User: The target is a PTS sugar transporter from Actinomycetes.

Target sequence: MRYRDETDPQRAARLHAKTREKDMATKAEKIVAGLGGIENIDEIEGCITRLRTEVHDASKVDEAALKAAGAHGVVKMGTAIQVVIGTDADPIAADIEDMM

Starting antibody Fv, numbered sequentially along each chain: VH: QVQLVQSGAEVKKPGSSVKVSCKASGYTSTSYSSSWVRQAPGQGLEYLGIIFFRTGRTNYNEKFKGRVTITADKSTSTAYMELSSLRSEDTAVYYCARYISSSLTGGRPIWVWGQGTMVTVSS VL: DVVMTQSPLSLPVTLGQPASISCRSSQSLELLEGDNDLYWFQQRPGQSPRRLIYEASNRYSGVPDRFSGSGSGTDFTLKISRVEAEDVGVYYCMQRFQRPRTFGQGTKLEIK

Backbone model:
């Protein structure tokens, strides 16, 4: 039975957690850009698998940029914009609210 | 636990203005909205408008546009509704309401209503 | 504006019997993935409105199981399986789908 360093798995887990946090913040920034920037967002919320947003100027919403940021779907209904992003919707909404 | 506390009842003369306050406690984020709704005696709920705290932007029911002004003070988590050129038909209970999203609650979205402010307009 | 139309406006019900309240919207309230941006509130006599149902069919904590919401698109229903004395009041549907937010006229539930 070989001796193994107990700290290697814990270090790997911490690195994976940090990478995941960074990826989430970057995704939030890209989604904000696709919504026309932080100043264009009046309200945002997570809703299971989607972001429900209210924007000031719907013409600034870039659907292609949102899809490139990982959105599976985008629906515009006037200034109400829905962005389907999967199970990360609530943490991404929280990250965007922290930018506000 | 979020509570909305409104200013006290008012008696006003026709042609004057009223300003009702609504202070939130137990929650201080600037990312949510504050709505105003009124109810005349024996009548239904009537939406006046909304303010988004972060941007200060407002959206009003067209019926009241030009007479209603909604403002907010982020530092005190307080919204204000001012209705000008009061008429007798403006006699109503005025409610503030806030919607708090699931991303902020960590669970179900929440609707919170204030206790209401009676405004009586009489000559 | 999205017009919300409730029926009936007055609903007398015998204790223990079911009640059904209809709400129709002038536009679809359907969101992506089949959710609907419709809310139900209860206003007991002399009280502020209180939340019952969010997104057409989801009960808030503390709302009795006898309340249920259903429907999609433009047609929604609030049901009370067995009406109790404490259910007396006015019930409102509301849409949050687009600005301005609008309410139905209200349905006054009374015990006959």
């Amino acid at each position: 039975m070989r001796y193994r360093d107990e700290t290697d798995p814990q270090r790997a887990a911490r690195l994976h957690a940090k990478t995941r946090e960074k990826d989430m913040a970057t995704k939030a920034e890209k989604i904000v850009a696709g919504l026309g920037g932080i100043e264009n967002i009046d309200e945002i919320e997570g809703c299971i698998t989607r972001l429900r947003t209210e924007v000031h100027d719907a013409s600034k919403v870039d659907e292609a940029a949102l899809k490139a940021a990982g959105a599976h779907g985008v629906v515009k209904m006037g200034t109400a914009i829905q962005v389907v992003i999967g199970t990360d919707a609530d943490p991404i909404a929280a990250d965007i609210e922290d930018m506000m | 636990q979020v509570q909305l506390v409104q200013s006290g009842a008012e008696v006003k003369k026709p042609g004057s203005s009223v300003k009702v306050s609504c202070k939130a406690s137990g929650y201080t984020s600037t990312s949510y909205s504050s709505s105003w709704v009124r109810q005349a005696p024996g009548q239904g709920l009537e939406y006046l408008g909304i303010i988004f705290f972060r941007t200060g932007r407002t959206n009003y029911n067209e019926k009241f546009k030009g007479r209603v002004t909604i403002t907010a003070d982020k530092s005190t988590s307080t919204a204000y509704m001012e209705l000008s050129s009061l008429r007798s038909e403006d006699t109503a209970v005025y409610y503030c309401a806030r919607y708090i999203s699931s991303s902020l609650t960590g669970g179900r979205p929440i609707w919170v209503w204030g206790q209401g402010t009676m405004v009586t307009v009489s000559s | 504006d999205v017009v919300m139309t409730q029926s009936p406006l007055s609903l007398p019900v015998t204790l223990g019997q079911p009640a059904s309240i209809s709400c129709r919207s002038s536009q679809s309230l359907e969101l992506l993935e089949g959710d609907n941006d419709l809310y139900w509130f209860q206003q007991r006599p002399g009280q502020s409105p209180r939340r019952l149902i969010y997104e057409a069919s989801n009960r808030y904590s503390g709302v009795p199981d006898r309340f249920s919401g259903s429907g999609s698109g433009t047609d929604f229903t609030l049901k009370i399986s067995r009406v109790e004395a404490e259910d007396v009041g006015v019930y409102y549907c509301m849409q949050r789908f687009q600005r301005p937010r609008t309410f139905g006229q209200g349905t006054k539930l009374e015990i006959k």

Reply: All structures and outcomes here come from computed predictions, not from measurements of affinity.

User: What does heavy T55S do? That CDR-H2 threonine hydrogen-bonds to target D42.

Reply: Predicted binding is reduced. No reliable pose emerges, so it is only an inference that threonine's methyl group helps position the hydroxyl in this setting.

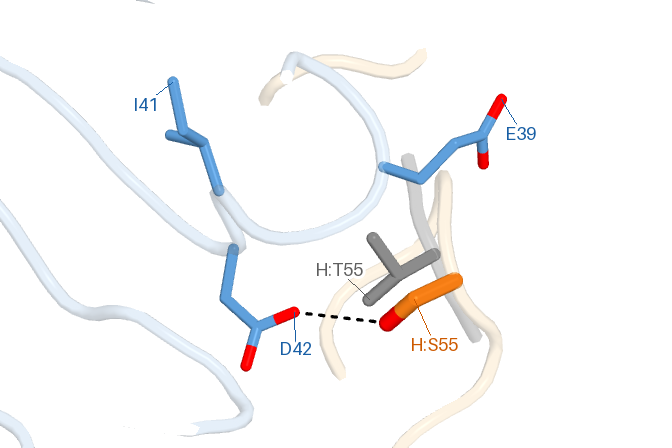
Heavy T55S is shown with the old side chain gray, the new one orange, and target E39, I41 and D42 blue. Throughout, dashed lines are the polar contacts of just the one model drawn; some don't hold up in repeat predictions, and the text doesn't count them.

User: And heavy R57K? The arginine forms a salt bridge with target D42 and hydrogen-bonds to H56 and the E39 backbone.

Reply: The calculation disfavors it and cannot place the antibody with confidence. Lysine keeps the charge but probably cannot reach as many partners as arginine's broad guanidinium group.

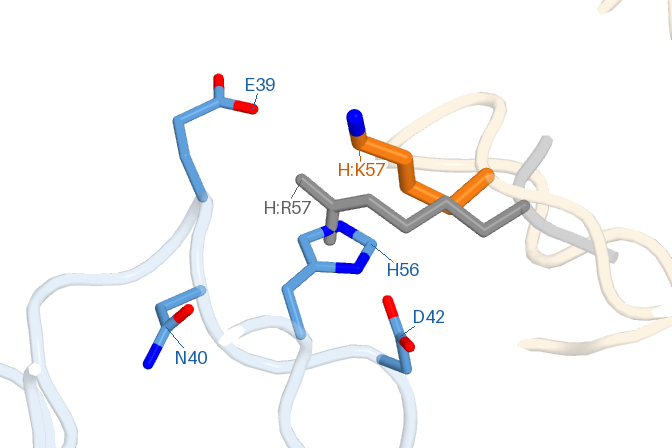
Heavy R57K appears beside target E39, D42 and H56.

User: What about heavy R57Y, at the same contacts?

Reply: Predicted affinity decreases, and the pose is uncertain. Tyrosine can pack and hydrogen-bond, but may miss the charge pairing with target D42.

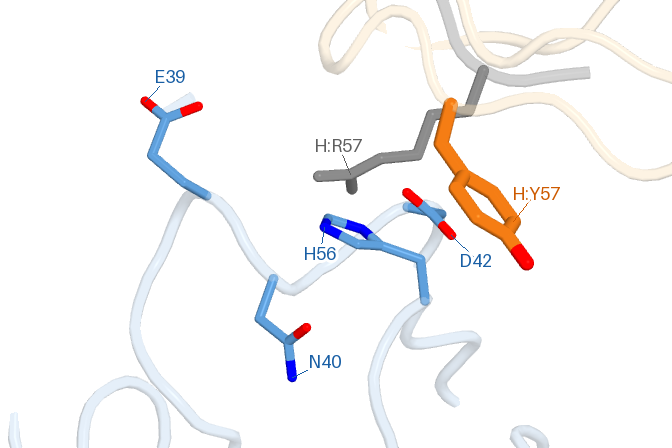
Heavy R57Y is drawn with target E39, D42 and H56.

User: That arginine also rests against target H56. How does heavy R57L fare?

Reply: It is computed to be unfavorable, with no dependable structure. Leucine offers only packing, which presumably cannot replace the polar contacts here. The starting design remains the current lead.

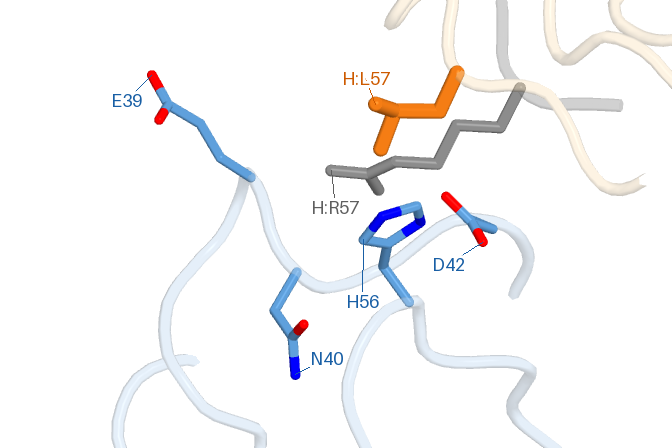
Heavy R57L is shown near target E39, D42 and H56.

User: What about heavy Y99R in CDR-H3? The tyrosine lies against target E45 and hydrogen-bonds to it.

Reply: Predicted binding is improved, making this the current lead. Arginine forms salt bridges with target E43 and E45, and light E55 gains one with target R50. Matching the acidic strand apparently outweighs the contacts lost by heavy S101, S102 and L104.

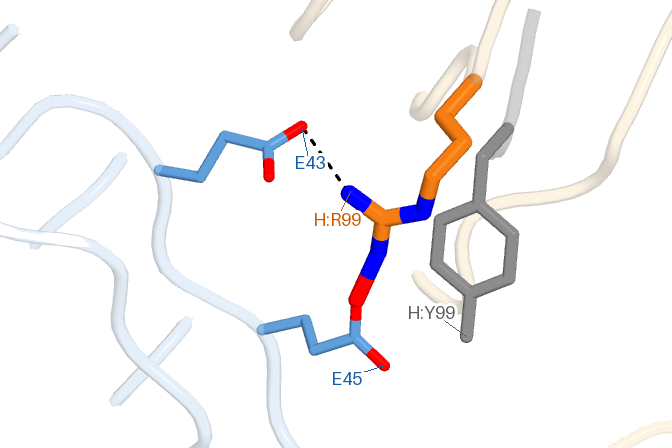
Heavy Y99R appears with target E43 and E45.

User: And heavy T55N, where threonine touches and hydrogen-bonds to target D42?

Reply: Predicted affinity decreases sharply. There is no trustworthy pose to inspect, but the longer amide may fit poorly where a small hydroxyl sat.

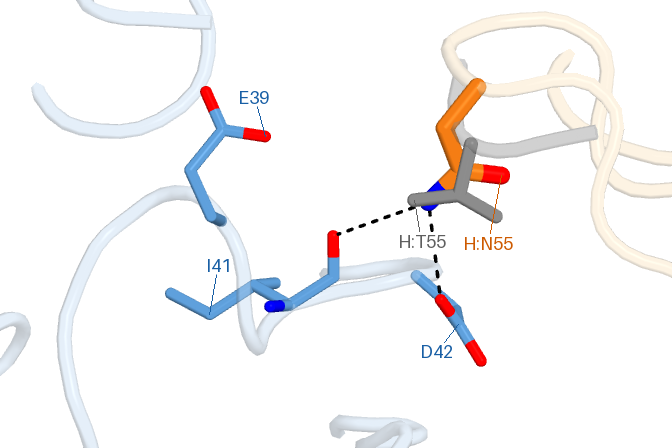
Heavy T55N is drawn beside target E39, I41 and D42.

User: What about heavy R99K+S103R? The arginine pairs with target E43 and E45, while the serine has no steady partner.

Reply: The modelled interface improves, and this variant becomes the current lead. Lysine keeps both salt bridges, while heavy R103 reaches target A94 and pairs with D95 and D98. Heavy S101 and S102 gain hydrogen bonds to target E97. Engaging this acidic helix plausibly helps, though neither edit is isolated.

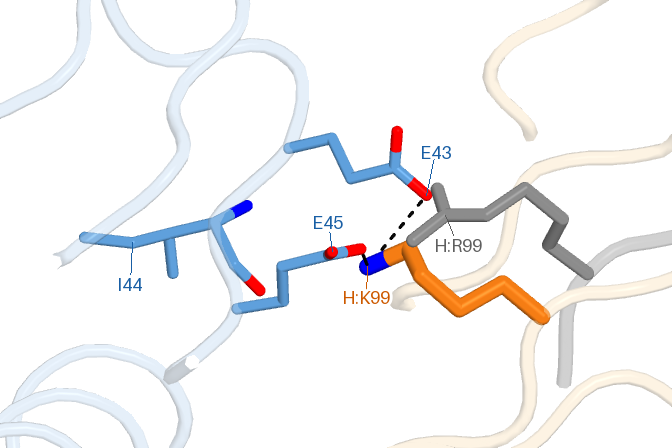
Heavy R99K is shown with target E43, I44 and E45.

User: How about heavy R103V + light D37L? The arginine holds that helix, and the aspartate pairs with target R52 and hydrogen-bonds to Q82.

Reply: The calculation strongly disfavors the pair and yields no reliable pose. Removing complementary charges at two sites is a likely cause, but their shares are unknown.

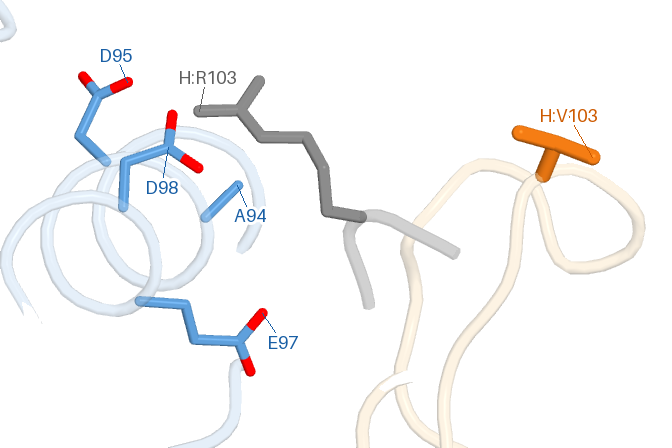
Heavy R103V is laid onto the earlier design's pose, beside target A94, D95, E97 and D98.

User: What about heavy T55S + light L31V+R99Y? The threonine contacts target D42, the leucine touches target R50 and Q82, and the arginine bonds to target E54 and T79.

Reply: Predicted affinity increases greatly, and all three edits enter the current lead. Heavy S55 hydrogen-bonds to target D42 through both backbone and side chain, and touches H56. Light V31 stays against target R50, while light Y99 packs and hydrogen-bonds with target E54. Heavy Y32 gains contacts with target E43, E97 and M100.

The interface may be settling differently as a whole. Heavy T55S alone is unfavorable in the starting design, so either its effect depends on context or the other edits outweigh it.

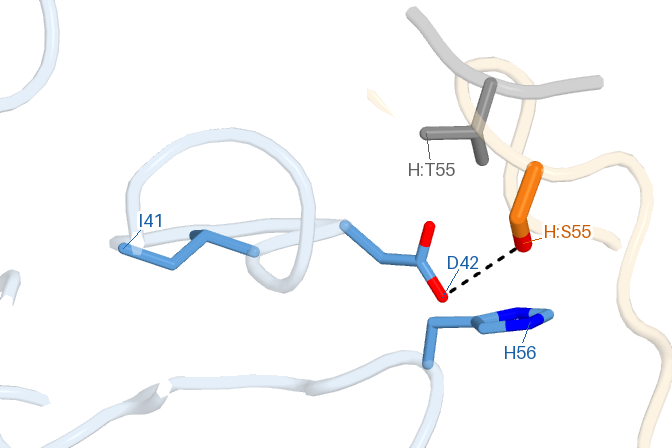
Heavy T55S appears with target I41, D42 and H56.

User: And heavy R103M + light F97W? The arginine now lies against target E97 and bonds to its backbone, and the phenylalanine touches target M77.

Reply: Predicted binding is essentially unchanged, so the current lead stays. Methionine still touches target E97, and tryptophan covers target V75 and M77. Retained packing may be enough at both sites.

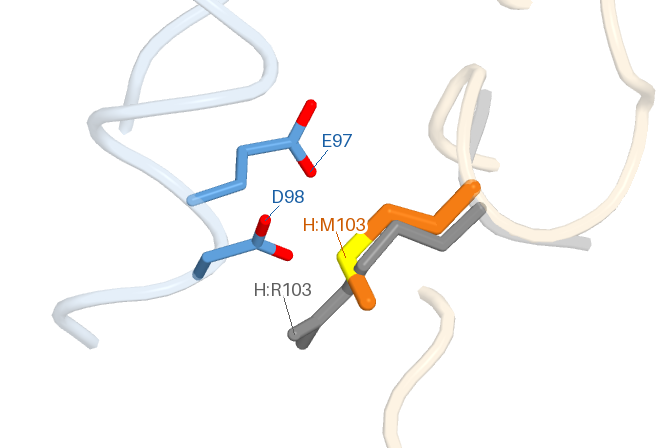
Heavy R103M is drawn with target E97 and D98.

User: What about heavy S102A + light D35T? The serine hydrogen-bonds to target E97, and the aspartate bonds to target T49 and pairs with R50.

Reply: The calculation shows no clear preference, and neither edit is kept. Alanine has no steady contact and threonine only grazes target R50, suggesting these polar bonds are dispensable here.

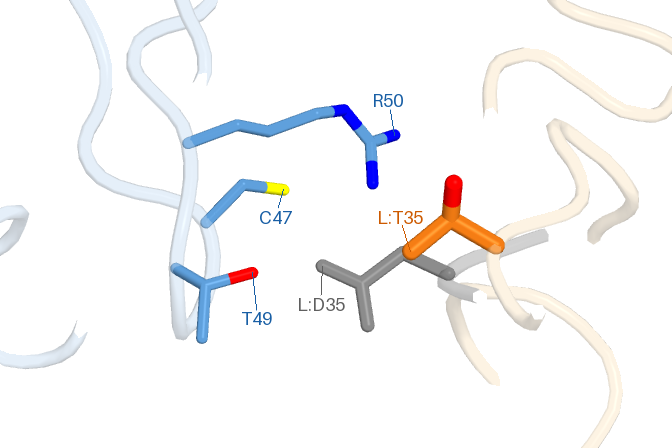
Light D35T is shown beside target C47, T49 and R50.

User: How does heavy Y32F + light Y39L fare? The heavy tyrosine packs against target E43, E97 and M100, hydrogen-bonding to E97. The light one just brushes target E45.

Reply: Predicted affinity stays about level, leaving the current lead in place. Phenylalanine preserves the packing, and leucine makes no lasting contact. The ring at heavy 32 seems to matter more than its hydroxyl.

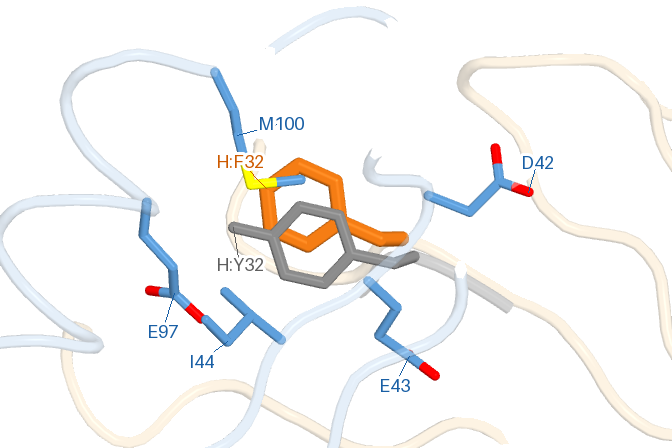
Heavy Y32F appears among target E43, E97 and M100.

User: And heavy S55T + light D35L? The serine contacts target D42 and H56, and the aspartate bonds to target T49 and R50.

Reply: The modelled interface deteriorates markedly. Threonine keeps a hydrogen bond to target D42 but lacks serine's backbone bond, and leucine merely rests against target R50. Since the variant with light D35T tolerates losing the charge, the added methyl at heavy 55 or the hydrophobic leucine may be responsible.

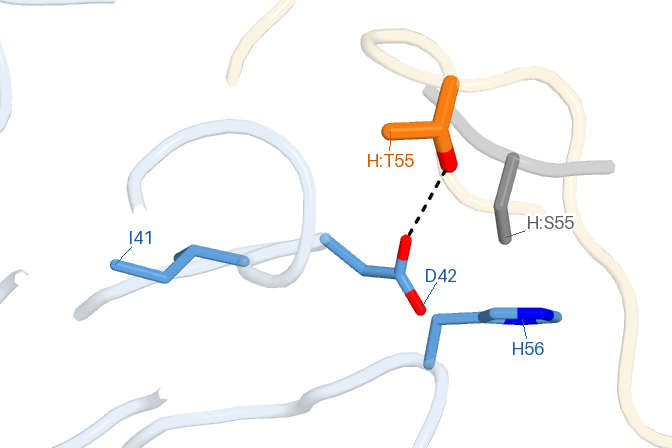
Heavy S55T is drawn beside target I41, D42 and H56.

User: What about heavy R57T? The arginine now pairs with target D42 and E54 and hydrogen-bonds to T79 and the V55 backbone.

Reply: Predicted binding is reduced. Threonine makes only a hydrogen bond to target H56. A short, neutral side chain probably cannot span this acidic patch, and salt bridges gained elsewhere do not appear to compensate.

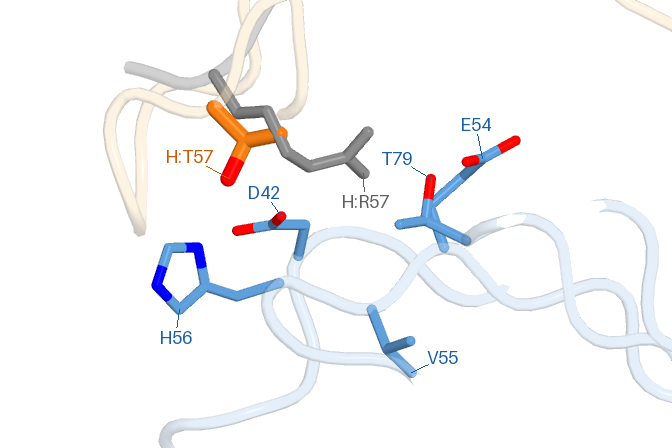
Heavy R57T is shown with target D42, E54, V55, H56 and T79.

User: And light F97L, where the CDR-L3 ring sits against target M77?

Reply: It is computed to be roughly neutral and is not carried forward. Leucine touches the same methionine, so hydrophobic contact seems sufficient without an aromatic ring.

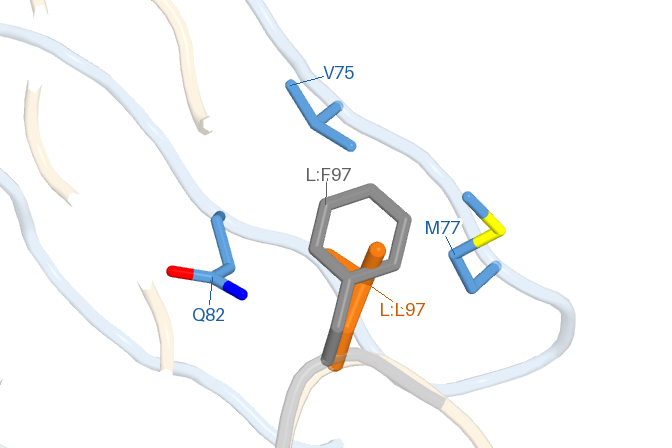
Light F97L appears near target V75, M77 and Q82.

User: How about heavy R57L + light D35E+R96Y? Heavy R57 bridges target D42 and E54, and light D35 bonds to target T49 and R50. Light R96 pairs with target E45 but lies near the like-charged R52.

Reply: Predicted binding is about unchanged, and the current lead stands. Leucine touches target T79. Glutamate keeps the salt bridge to target R50 and adds contacts with I48 and T49, while tyrosine retains the backbone hydrogen bond to target R52 without the repulsion. Because heavy R57L alone is unfavorable in the starting design, the light edits may be offsetting a loss.

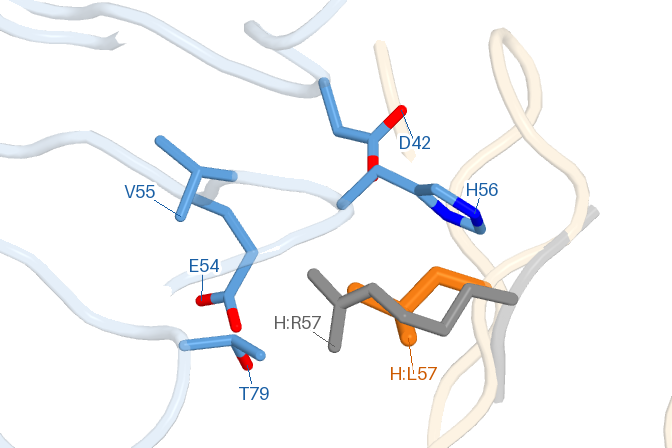
Heavy R57L is drawn with target D42, E54 and T79.

User: What about heavy R103M + light D37K+Y99P? The arginine contacts target E97, the aspartate pairs with target R50 and R52, and the tyrosine bonds to target E54.

Reply: This variant is strongly disfavored by the calculation. Methionine only skims target A94 and E97, lysine puts a positive charge beside target R52, and proline has no steady partner. Heavy R103M is tolerated in another variant, which points toward the charge reversal, the proline or both.

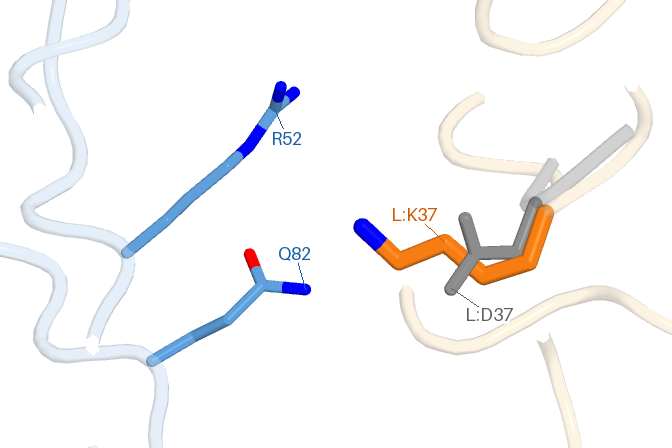
Light D37K is shown with target R52 and Q82, the old binder laid onto the new pose.

User: And heavy F52G? That CDR-H2 ring lies across target D42, E43 and E54.

Reply: Predicted affinity decreases steeply. Glycine makes no stable contact, and heavy Y32 and S55 lose hydrogen bonding to the target. The ring probably both fills space and positions its neighbours.

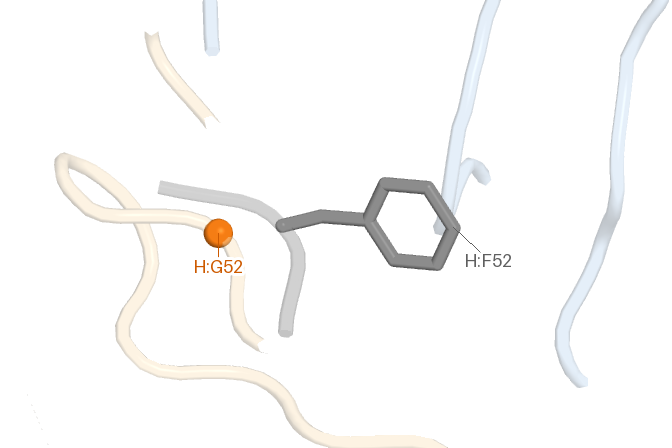
Heavy F52G is shown with the old binder laid onto the new pose and no target residue close enough to draw.

User: Which variant ranks best overall?

Reply: The one carrying heavy T55S+Y99K+S103R and light L31V+R99Y. Its predicted binding is greatly improved over the start, and its interface is modelled with confidence.

Its sequence: VH: QVQLVQSGAEVKKPGSSVKVSCKASGYTSTSYSSSWVRQAPGQGLEYLGIIFFRSGRTNYNEKFKGRVTITADKSTSTAYMELSSLRSEDTAVYYCARKISSRLTGGRPIWVWGQGTMVTVSS VL: DVVMTQSPLSLPVTLGQPASISCRSSQSLEVLEGDNDLYWFQQRPGQSPRRLIYEASNRYSGVPDRFSGSGSGTDFTLKISRVEAEDVGVYYCMQRFQYPRTFGQGTKLEIK

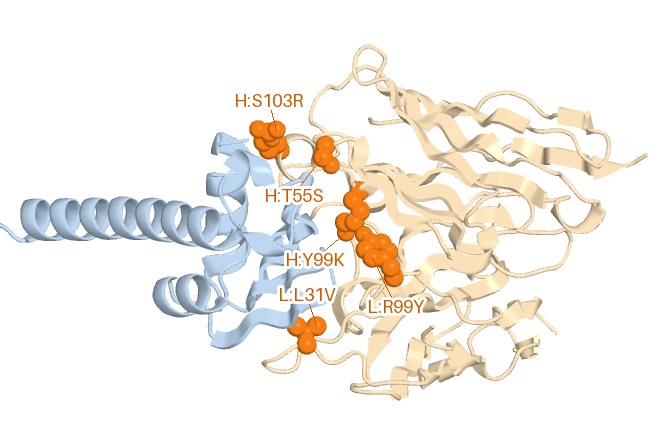
The whole complex shows the target in pale blue and the binder in pale orange, with side chains that differ from the start as orange spheres.

User: What does this target want from a binder?

Reply: The predictions favor positive charge and ring packing against the target's acidic D42, E43, E45 and E54. Single edits support phenylalanine at heavy 52, arginine at heavy 57 and a positive residue at heavy 99, which is lysine in the best variant. Heavy 55 suits a small hydroxyl, with serine or threonine depending on context.

Evidence from combined edits is less direct. It favors aspartate at light 37, facing target R50 and R52, and tyrosine at light 99, against target E54. Near target E97, either tyrosine or phenylalanine serves at heavy 32, and a long side chain suits heavy 103. Light 97 accepts several hydrophobic residues against target M77.

The predictions argue against stripping away the heavy 52 side chain, replacing heavy R57 on its own, or putting asparagine at heavy 55. They also disfavor the combinations containing valine at heavy 103, leucine at light 35, proline at light 99, or a hydrophobic or positive residue at light 37.